Q: The target is a helix-turn-helix domain-containing protein from Hyphomicrobiales: MDAATLAGLHALRTEANGLRNAFDAFTRHLNTLIADETHKDAPSVNLADWKRPDGRLDDQGVKAMKAMFAAGRTVTEIAIDFDVTVSAASHRKRTWQASQASR
The starting design is a 79-residue minibinder: SLLEEANAVAEELRENYEALAEDIREVVRVGSKRIDEKKGEIGEEMAAALKAQFKQFEKALEELREKMEPLFKRLEAAQ

Computed backbone of the complex, before any changes:
Amino acid sequence: MDAATLAGLHALRTEANGLRNAFDAFTRHLNTLIADETHKDAPSVNLADWKRPDGRLDDQGVKAMKAMFAAGRTVTEIAIDFDVTVSAASHRKRTWQASQASR
Amino acid sequence: SLLEEANAVAEELRENYEALAEDIREVVRVGSKRIDEKKGEIGEEMAAALKAQFKQFEKALEELREKMEPLFKRLEAAQ
Repeated sequence: MDAATLAGLHALRTEANGLRNAFDAFTRHLNTLIADETHKDAPSVNLADWKRPDGRLDDQGVKAMKAMFAAGRTVTEIAIDFDVTVSAASHRKRTWQASQASR
Repeated sequence: SLLEEANAVAEELRENYEALAEDIREVVRVGSKRIDEKKGEIGEEMAAALKAQFKQFEKALEELREKMEPLFKRLEAAQ
């Protein structure tokens, strides 16, 4: 295995990270345009009780998000309702799926 | 070692690619439906621009996959 292959892998990892960042920025904008104000205000999501001041989910928020994944909600719906990036919601979903597989 | 580092970077890259591909697929599917429902509010020009952006992300993802494939084959052969 040569150094050129390793250098290529590093470069593509950087490219993938850049694409993820661009996608998160785009979906943040997209989600502000497609959010349903009536649905977003539904009492099923209480951001004041589930988010820390820095915008990260507290333990109750994480638990609520997992329950919504169990109910079949999409990453897009969760990102809108919890006001988090698609990347953050997607990561939570994959972690939750992994925990279900180990049952 | 060089091989150990390459394997670690490749695994991270594969995981990031697959996660991104899944997320793009879902956003395109769900987002396209939501854009069509909201077209009257956001306007036809904006709706078209958002969907054009979907195509650009899909293209970038495919180009990334094409670049990854030969490097992964070279890495597998080096085991």
How does it sit?

A: Every structure and effect described here is computed, not measured. Two binder helices lie along a target helix, covering its hydrophobic L9, L12, L19, F23, F26 and L30. Binder helix 1 also reaches a polar patch around target T76, S90 and R94.

Q: Summarise the predicted binding consequence of the L13Y/L64N/L71Q variant.

A: Essentially unaltered binding. Binder Y13 shifts from target L12 to R13 and A16. In helix 2, N64 hydrogen-bonds to target E15 and the L12 backbone, while Q71 keeps only target L9. Polar bonds may offset the lost leucine packing.

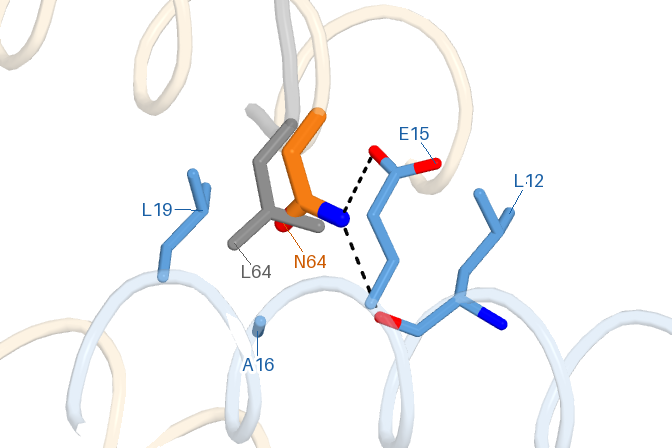
L64N beside target L12, E15 and A16, with the old side chain gray, the new orange and target residues blue. Here and below, any dashes link polar atoms that lie close in one sampled model; the text goes by what most predictions agree on, which may be fewer bonds.

Q: Would V27W/M46W/L50Y disrupt binding?

A: No, predicted binding looks undisturbed. The bulky binder W27 extends to target L30, I34, T76 and V86, and Y50 adds a hydrogen bond to target H29, but W46 loses methionine's hold on target L33. The starting design remains the running best.

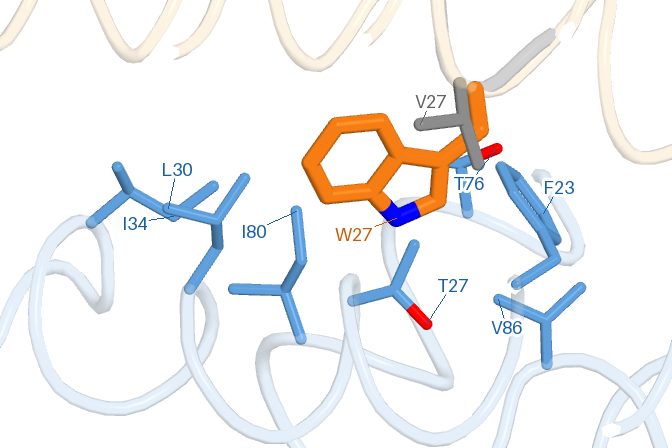
V27W among target F23, L30, I34, T76 and V86.

Q: Does L20M/L61D/M68R gain or lose affinity?

A: Neither; predicted affinity is about the same. Binder M20 keeps leucine's partners, target L19, R20 and F23, and R68 still rests on target L12. Binder position 61 only grazes target L19, which may explain why it accepts a charge.

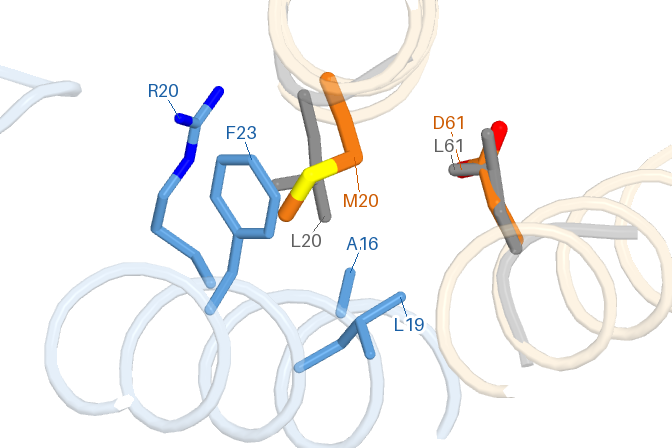
L20M and L61D near target L19, R20 and F23.

Q: Should A19P/R25Y/R74K be avoided?

A: Not necessarily; it is predicted to be neutral. Binder P19 still meets target R94, although proline usually strains a helix, and position 25 stays clear of the target. Binder K74 gives up arginine's salt bridge to target D2 and hydrogen bond to T5, so these look dispensable.

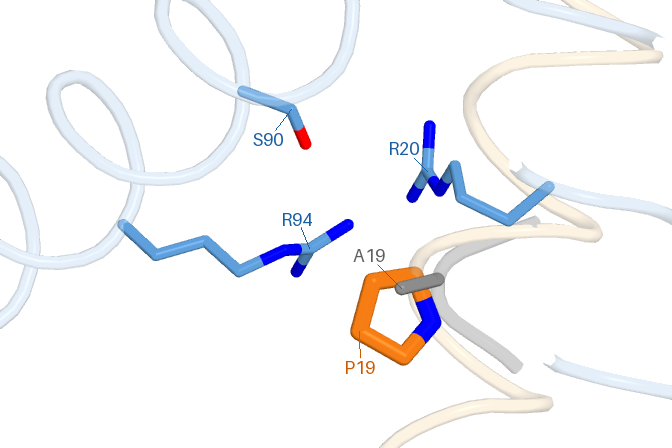
A19P near target S90 and R94.

Q: Does E5K/K38R/L71M tend to improve or spoil binding?

A: It seems to do neither in the prediction. Binder K5 loses the hydrogen bond to target H10, and R38 bonds to the backbone of target L33 instead of A35. The similarly greasy binder M71 covers the same patch as leucine.

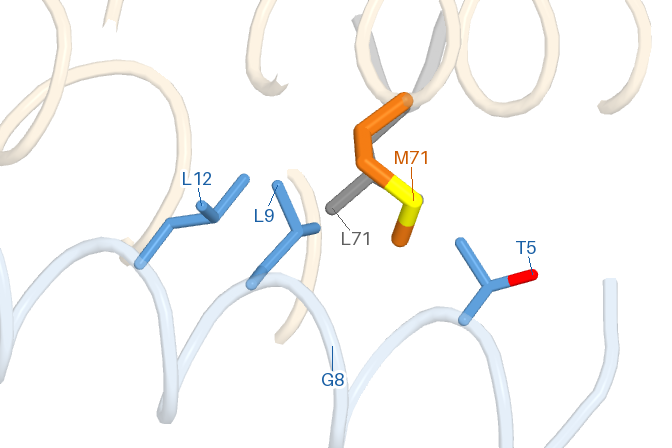
L71M against target T5, G8, L9 and L12.

Q: Indicate whether E12D/A19I/R74S raises, lowers or preserves binding.

A: It is expected to preserve it. The shorter binder D12 still forms a salt bridge with target R13, and I19 leans on target R94 as alanine does. Binder S74 drops the links to target D2 and T5, again without evident cost.

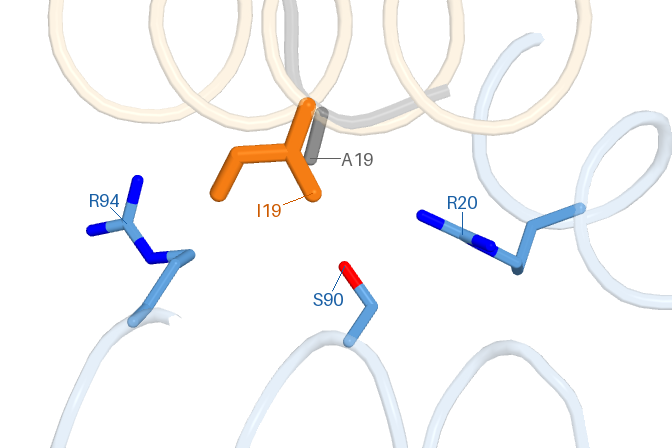
A19I near target S90 and R94.

Q: What is the binding consequence of L20F/V27I/K67H?

A: Little predicted change. Binder F20 fits against target L19, R20 and F23, and the longer I27 adds target L30 and T76. Binder H67 stays on target L12 but loses lysine's salt bridge to E15. Gains and losses may cancel.

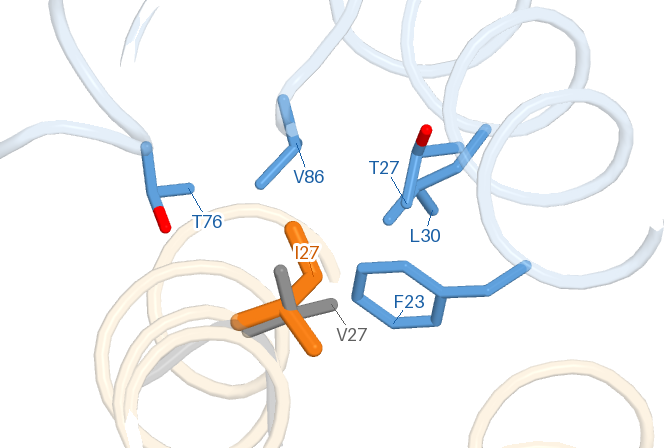
V27I among target F23, T27, L30 and T76.

Q: Would L20I/E26K/F57M disrupt binding?

A: No, modelled binding holds. Reversing the charge at binder 26 removes its contacts with target T74, V75 and T76, and the lysine meets target L47 instead. Binder I20 trades target F23 for A16, and M57 lets go of target L19 and A22. The contacts don't explain why these losses are tolerated.

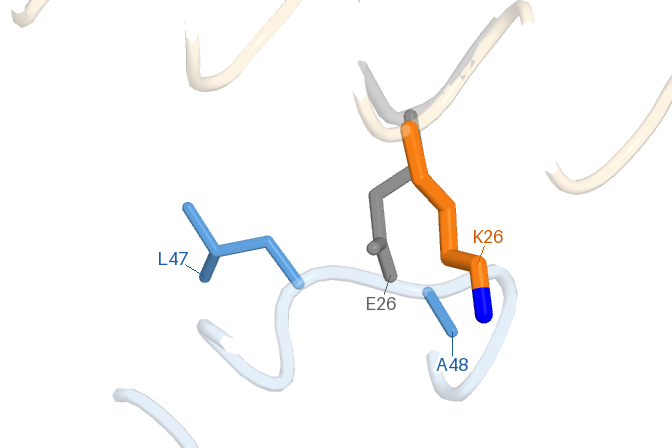
E26K near target L47 and A48, with the old binder laid onto the new pose.

Q: Does E12V/R34K/Q53M gain or lose affinity?

A: Neither, by prediction. Binder V12 touches target R13 without the salt bridge, suggesting that charge pair is optional. Binder K34 loses its bond to the target I34 backbone but reaches I80, and M53 stays on target F26.

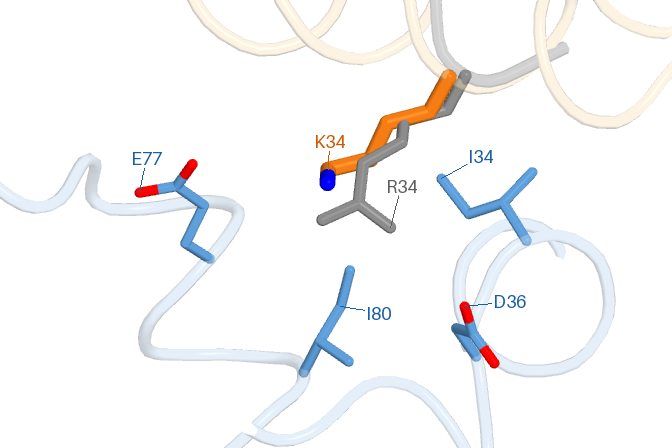
R34K near target I34 and I80.

Q: Should E5Y/I42V/F57Y be avoided?

A: Not necessarily; the computed effect is neutral. Binder Y5 retains the hydrogen bond to target H10, and position 42 remains peripheral. Binder Y57 keeps phenylalanine's ring packing, and its extra bond to the target A22 backbone brings no evident benefit.

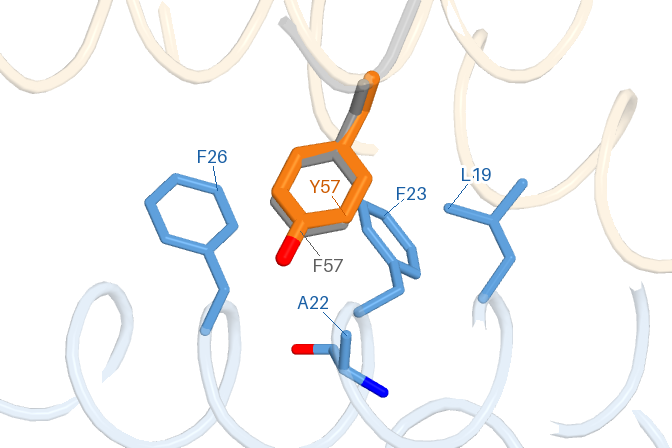
F57Y against target L19, A22, F23 and F26.

Q: Does E12K/A19E/G31E improve or spoil binding?

A: Neither is predicted. Binder K12 rests on target R13 despite their like charges. Binder E19 adds a backbone hydrogen bond with target R94, and E31 reaches target L30 and T76, where glycine makes no lasting contact.

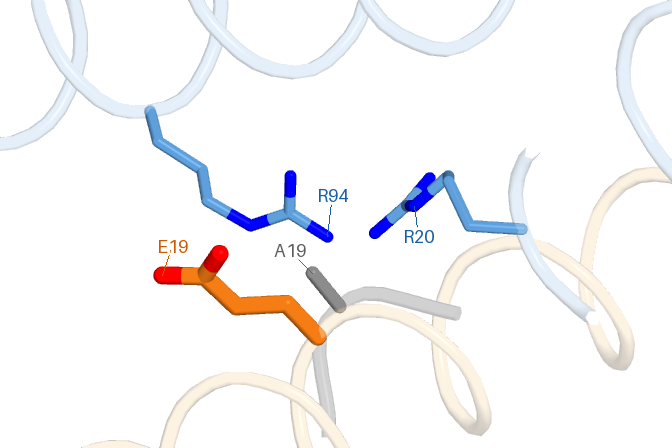
A19E near target R20 and R94.

Q: Does L3W/A19Q/L20E raise, lower or preserve binding?

A: It preserves it in the model. Binder W3 stays on target M1, and Q19 hydrogen-bonds to target S90 and R94. Binder E20 loses target L19 but forms a salt bridge with R20, perhaps compensating. The starting design is still the running best.

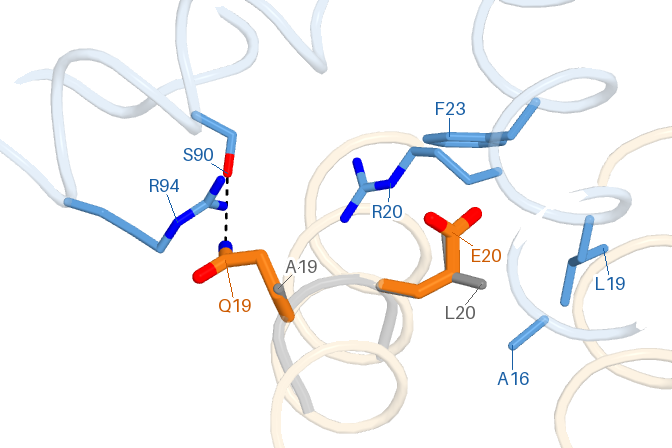
L20E and A19Q near target R20, F23, S90 and R94.

Q: Summarise the binding consequence of E12L/R34F/L61G.

A: Enhanced binding is predicted, and this variant becomes the running best. Binder F34 exchanges arginine's backbone hydrogen bond for broader packing across target L33, I34 and E37. Binder L12 lies against target R13 without a salt bridge, and G61 hardly contacts the target. Extra nonpolar contact may help, but no replacement is tested alone.

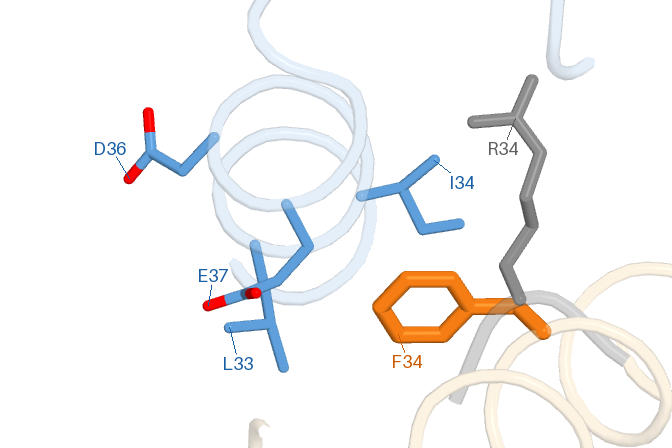
R34F beside target L33, I34 and E37.

Q: Would D23N/I24L/E26T disrupt binding?

A: Yes, predicted binding falls, so it is dropped. In the running best, binder D23 pairs with target R20 and R94 and hydrogen-bonds to S90, while binder E26 bonds to target K93 and the V75 backbone. Uncharged N23 and T26 lose all this, whereas binder L24 stays on target F23. Removing both acids from a basic patch is the likely cause.

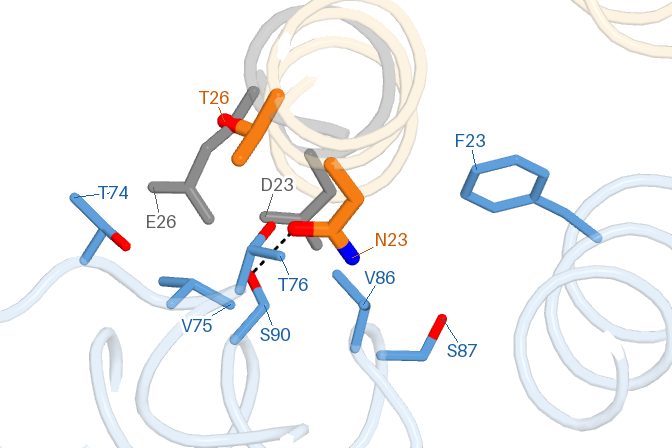
D23N and E26T near target F23, V75, S90 and neighbours.

Q: Does L20Q/E22Y/F34R gain or lose affinity?

A: Neither; expected affinity matches the running best, which stays. Binder Q20 loses target F23 but hydrogen-bonds to R20, and Y22 forfeits a salt bridge to target R94. Restored binder R34 touches only target I34, which cautions against crediting phenylalanine alone for the earlier gain.

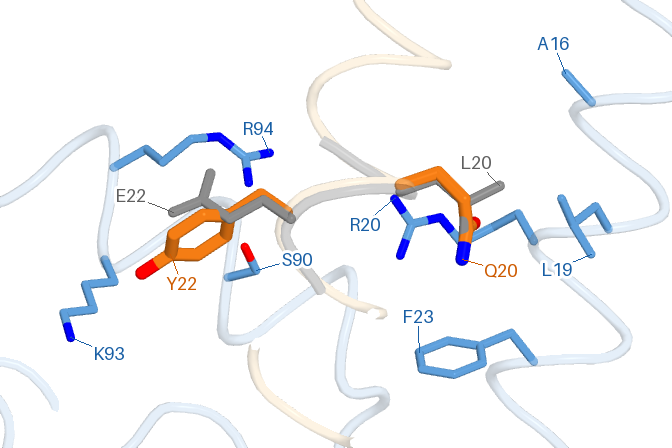
L20Q and E22Y near target R20, K93 and R94.

Q: Should L3Y/I24A/E26D be avoided?

A: No, it boosts predicted binding and becomes the running best. Binder D26 leaves target V75 and K93 to hydrogen-bond with T74 and T76, and the binder V27 backbone now bonds to T76 too. Binder A24 still touches target F23, while Y3 largely leaves target M1. The shorter side chains at 24 and 26 may seat helix 1 more closely, though their effects aren't separated.

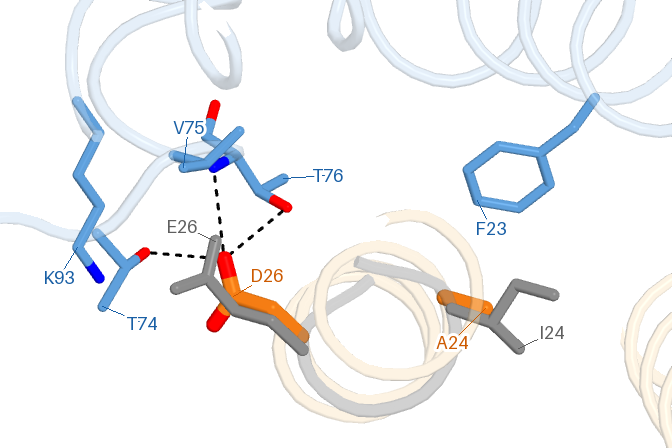
E26D and I24A near target F23, T74, T76 and K93.

Q: Does V9I/D26P/F34Y improve or spoil binding?

A: It is predicted to spoil it badly, and is dropped. Binder P26 loses the bonds to target T74 and T76, and the V27 backbone bond goes too. Proline may also distort the helix here. Binder I9 keeps valine's contacts, while Y34 trades packing on target L33 and E37 for hydrogen bonds to T38 and the I34 backbone. Proline is the likeliest culprit, though not isolated.

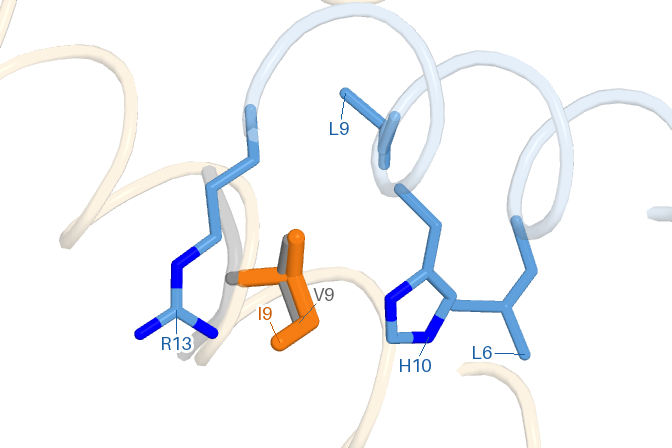
V9I near target L9 and H10.

Q: Does L20R/A60K/R74M raise, lower or preserve binding?

A: It lowers predicted binding sharply, and is dropped. The complex cannot be placed reliably, so there are no new contacts to read. In the running best, binder L20 sits against target L19, R20 and F23, A60 touches target L19, and R74 only brushes target T5. Arginine at 20 might repel target R20, unlike the neutral and acidic residues tolerated there, or lysine might crowd target L19.

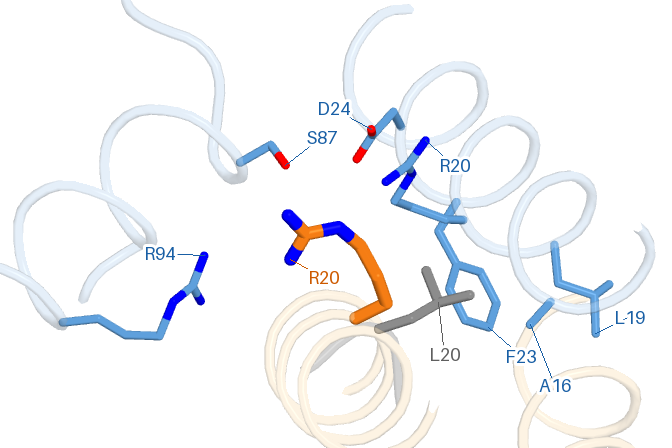
L20R near target L19, R20 and F23.

Q: Which design is best overall?

A: The one carrying L3Y/E12L/I24A/E26D/R34F/L61G, with a confidently modelled interface and better predicted binding than the start: SLYEEANAVAELLRENYEALAEDARDVVRVGSKFIDEKKGEIGEEMAAALKAQFKQFEKAGEELREKMEPLFKRLEAAQ

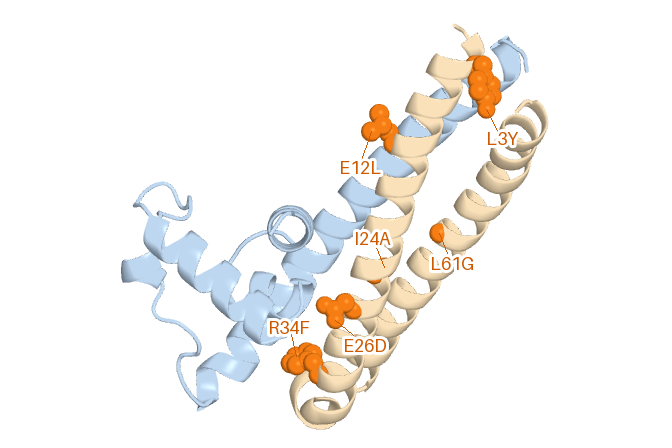
The final complex, with the target pale blue, the binder pale orange and changed side chains as orange spheres.

Q: What does this target want from a binder?

A: The predictions favor a long hydrophobic face. Binder V9, L13, L20, V27, L50, F54, F57, L64, M68 and L71 cover the target helix from L9 to L30, and many accept substitutes without improving. The favored design also has nonpolar residues at binder 12, against target R13, and 34, against target L33 and I34, with a small residue at 24.

At the polar patch, the predictions favor acids: binder D23 for target R20 and S90, and the short D26 for target T74 and T76. Binder 19 and 74 look permissive.

They argue against neutralising binder 23 and 26 together, proline at 26, and adding positive charges at 20 and 60. Each warning comes from combined replacements, so individual blame remains an inference.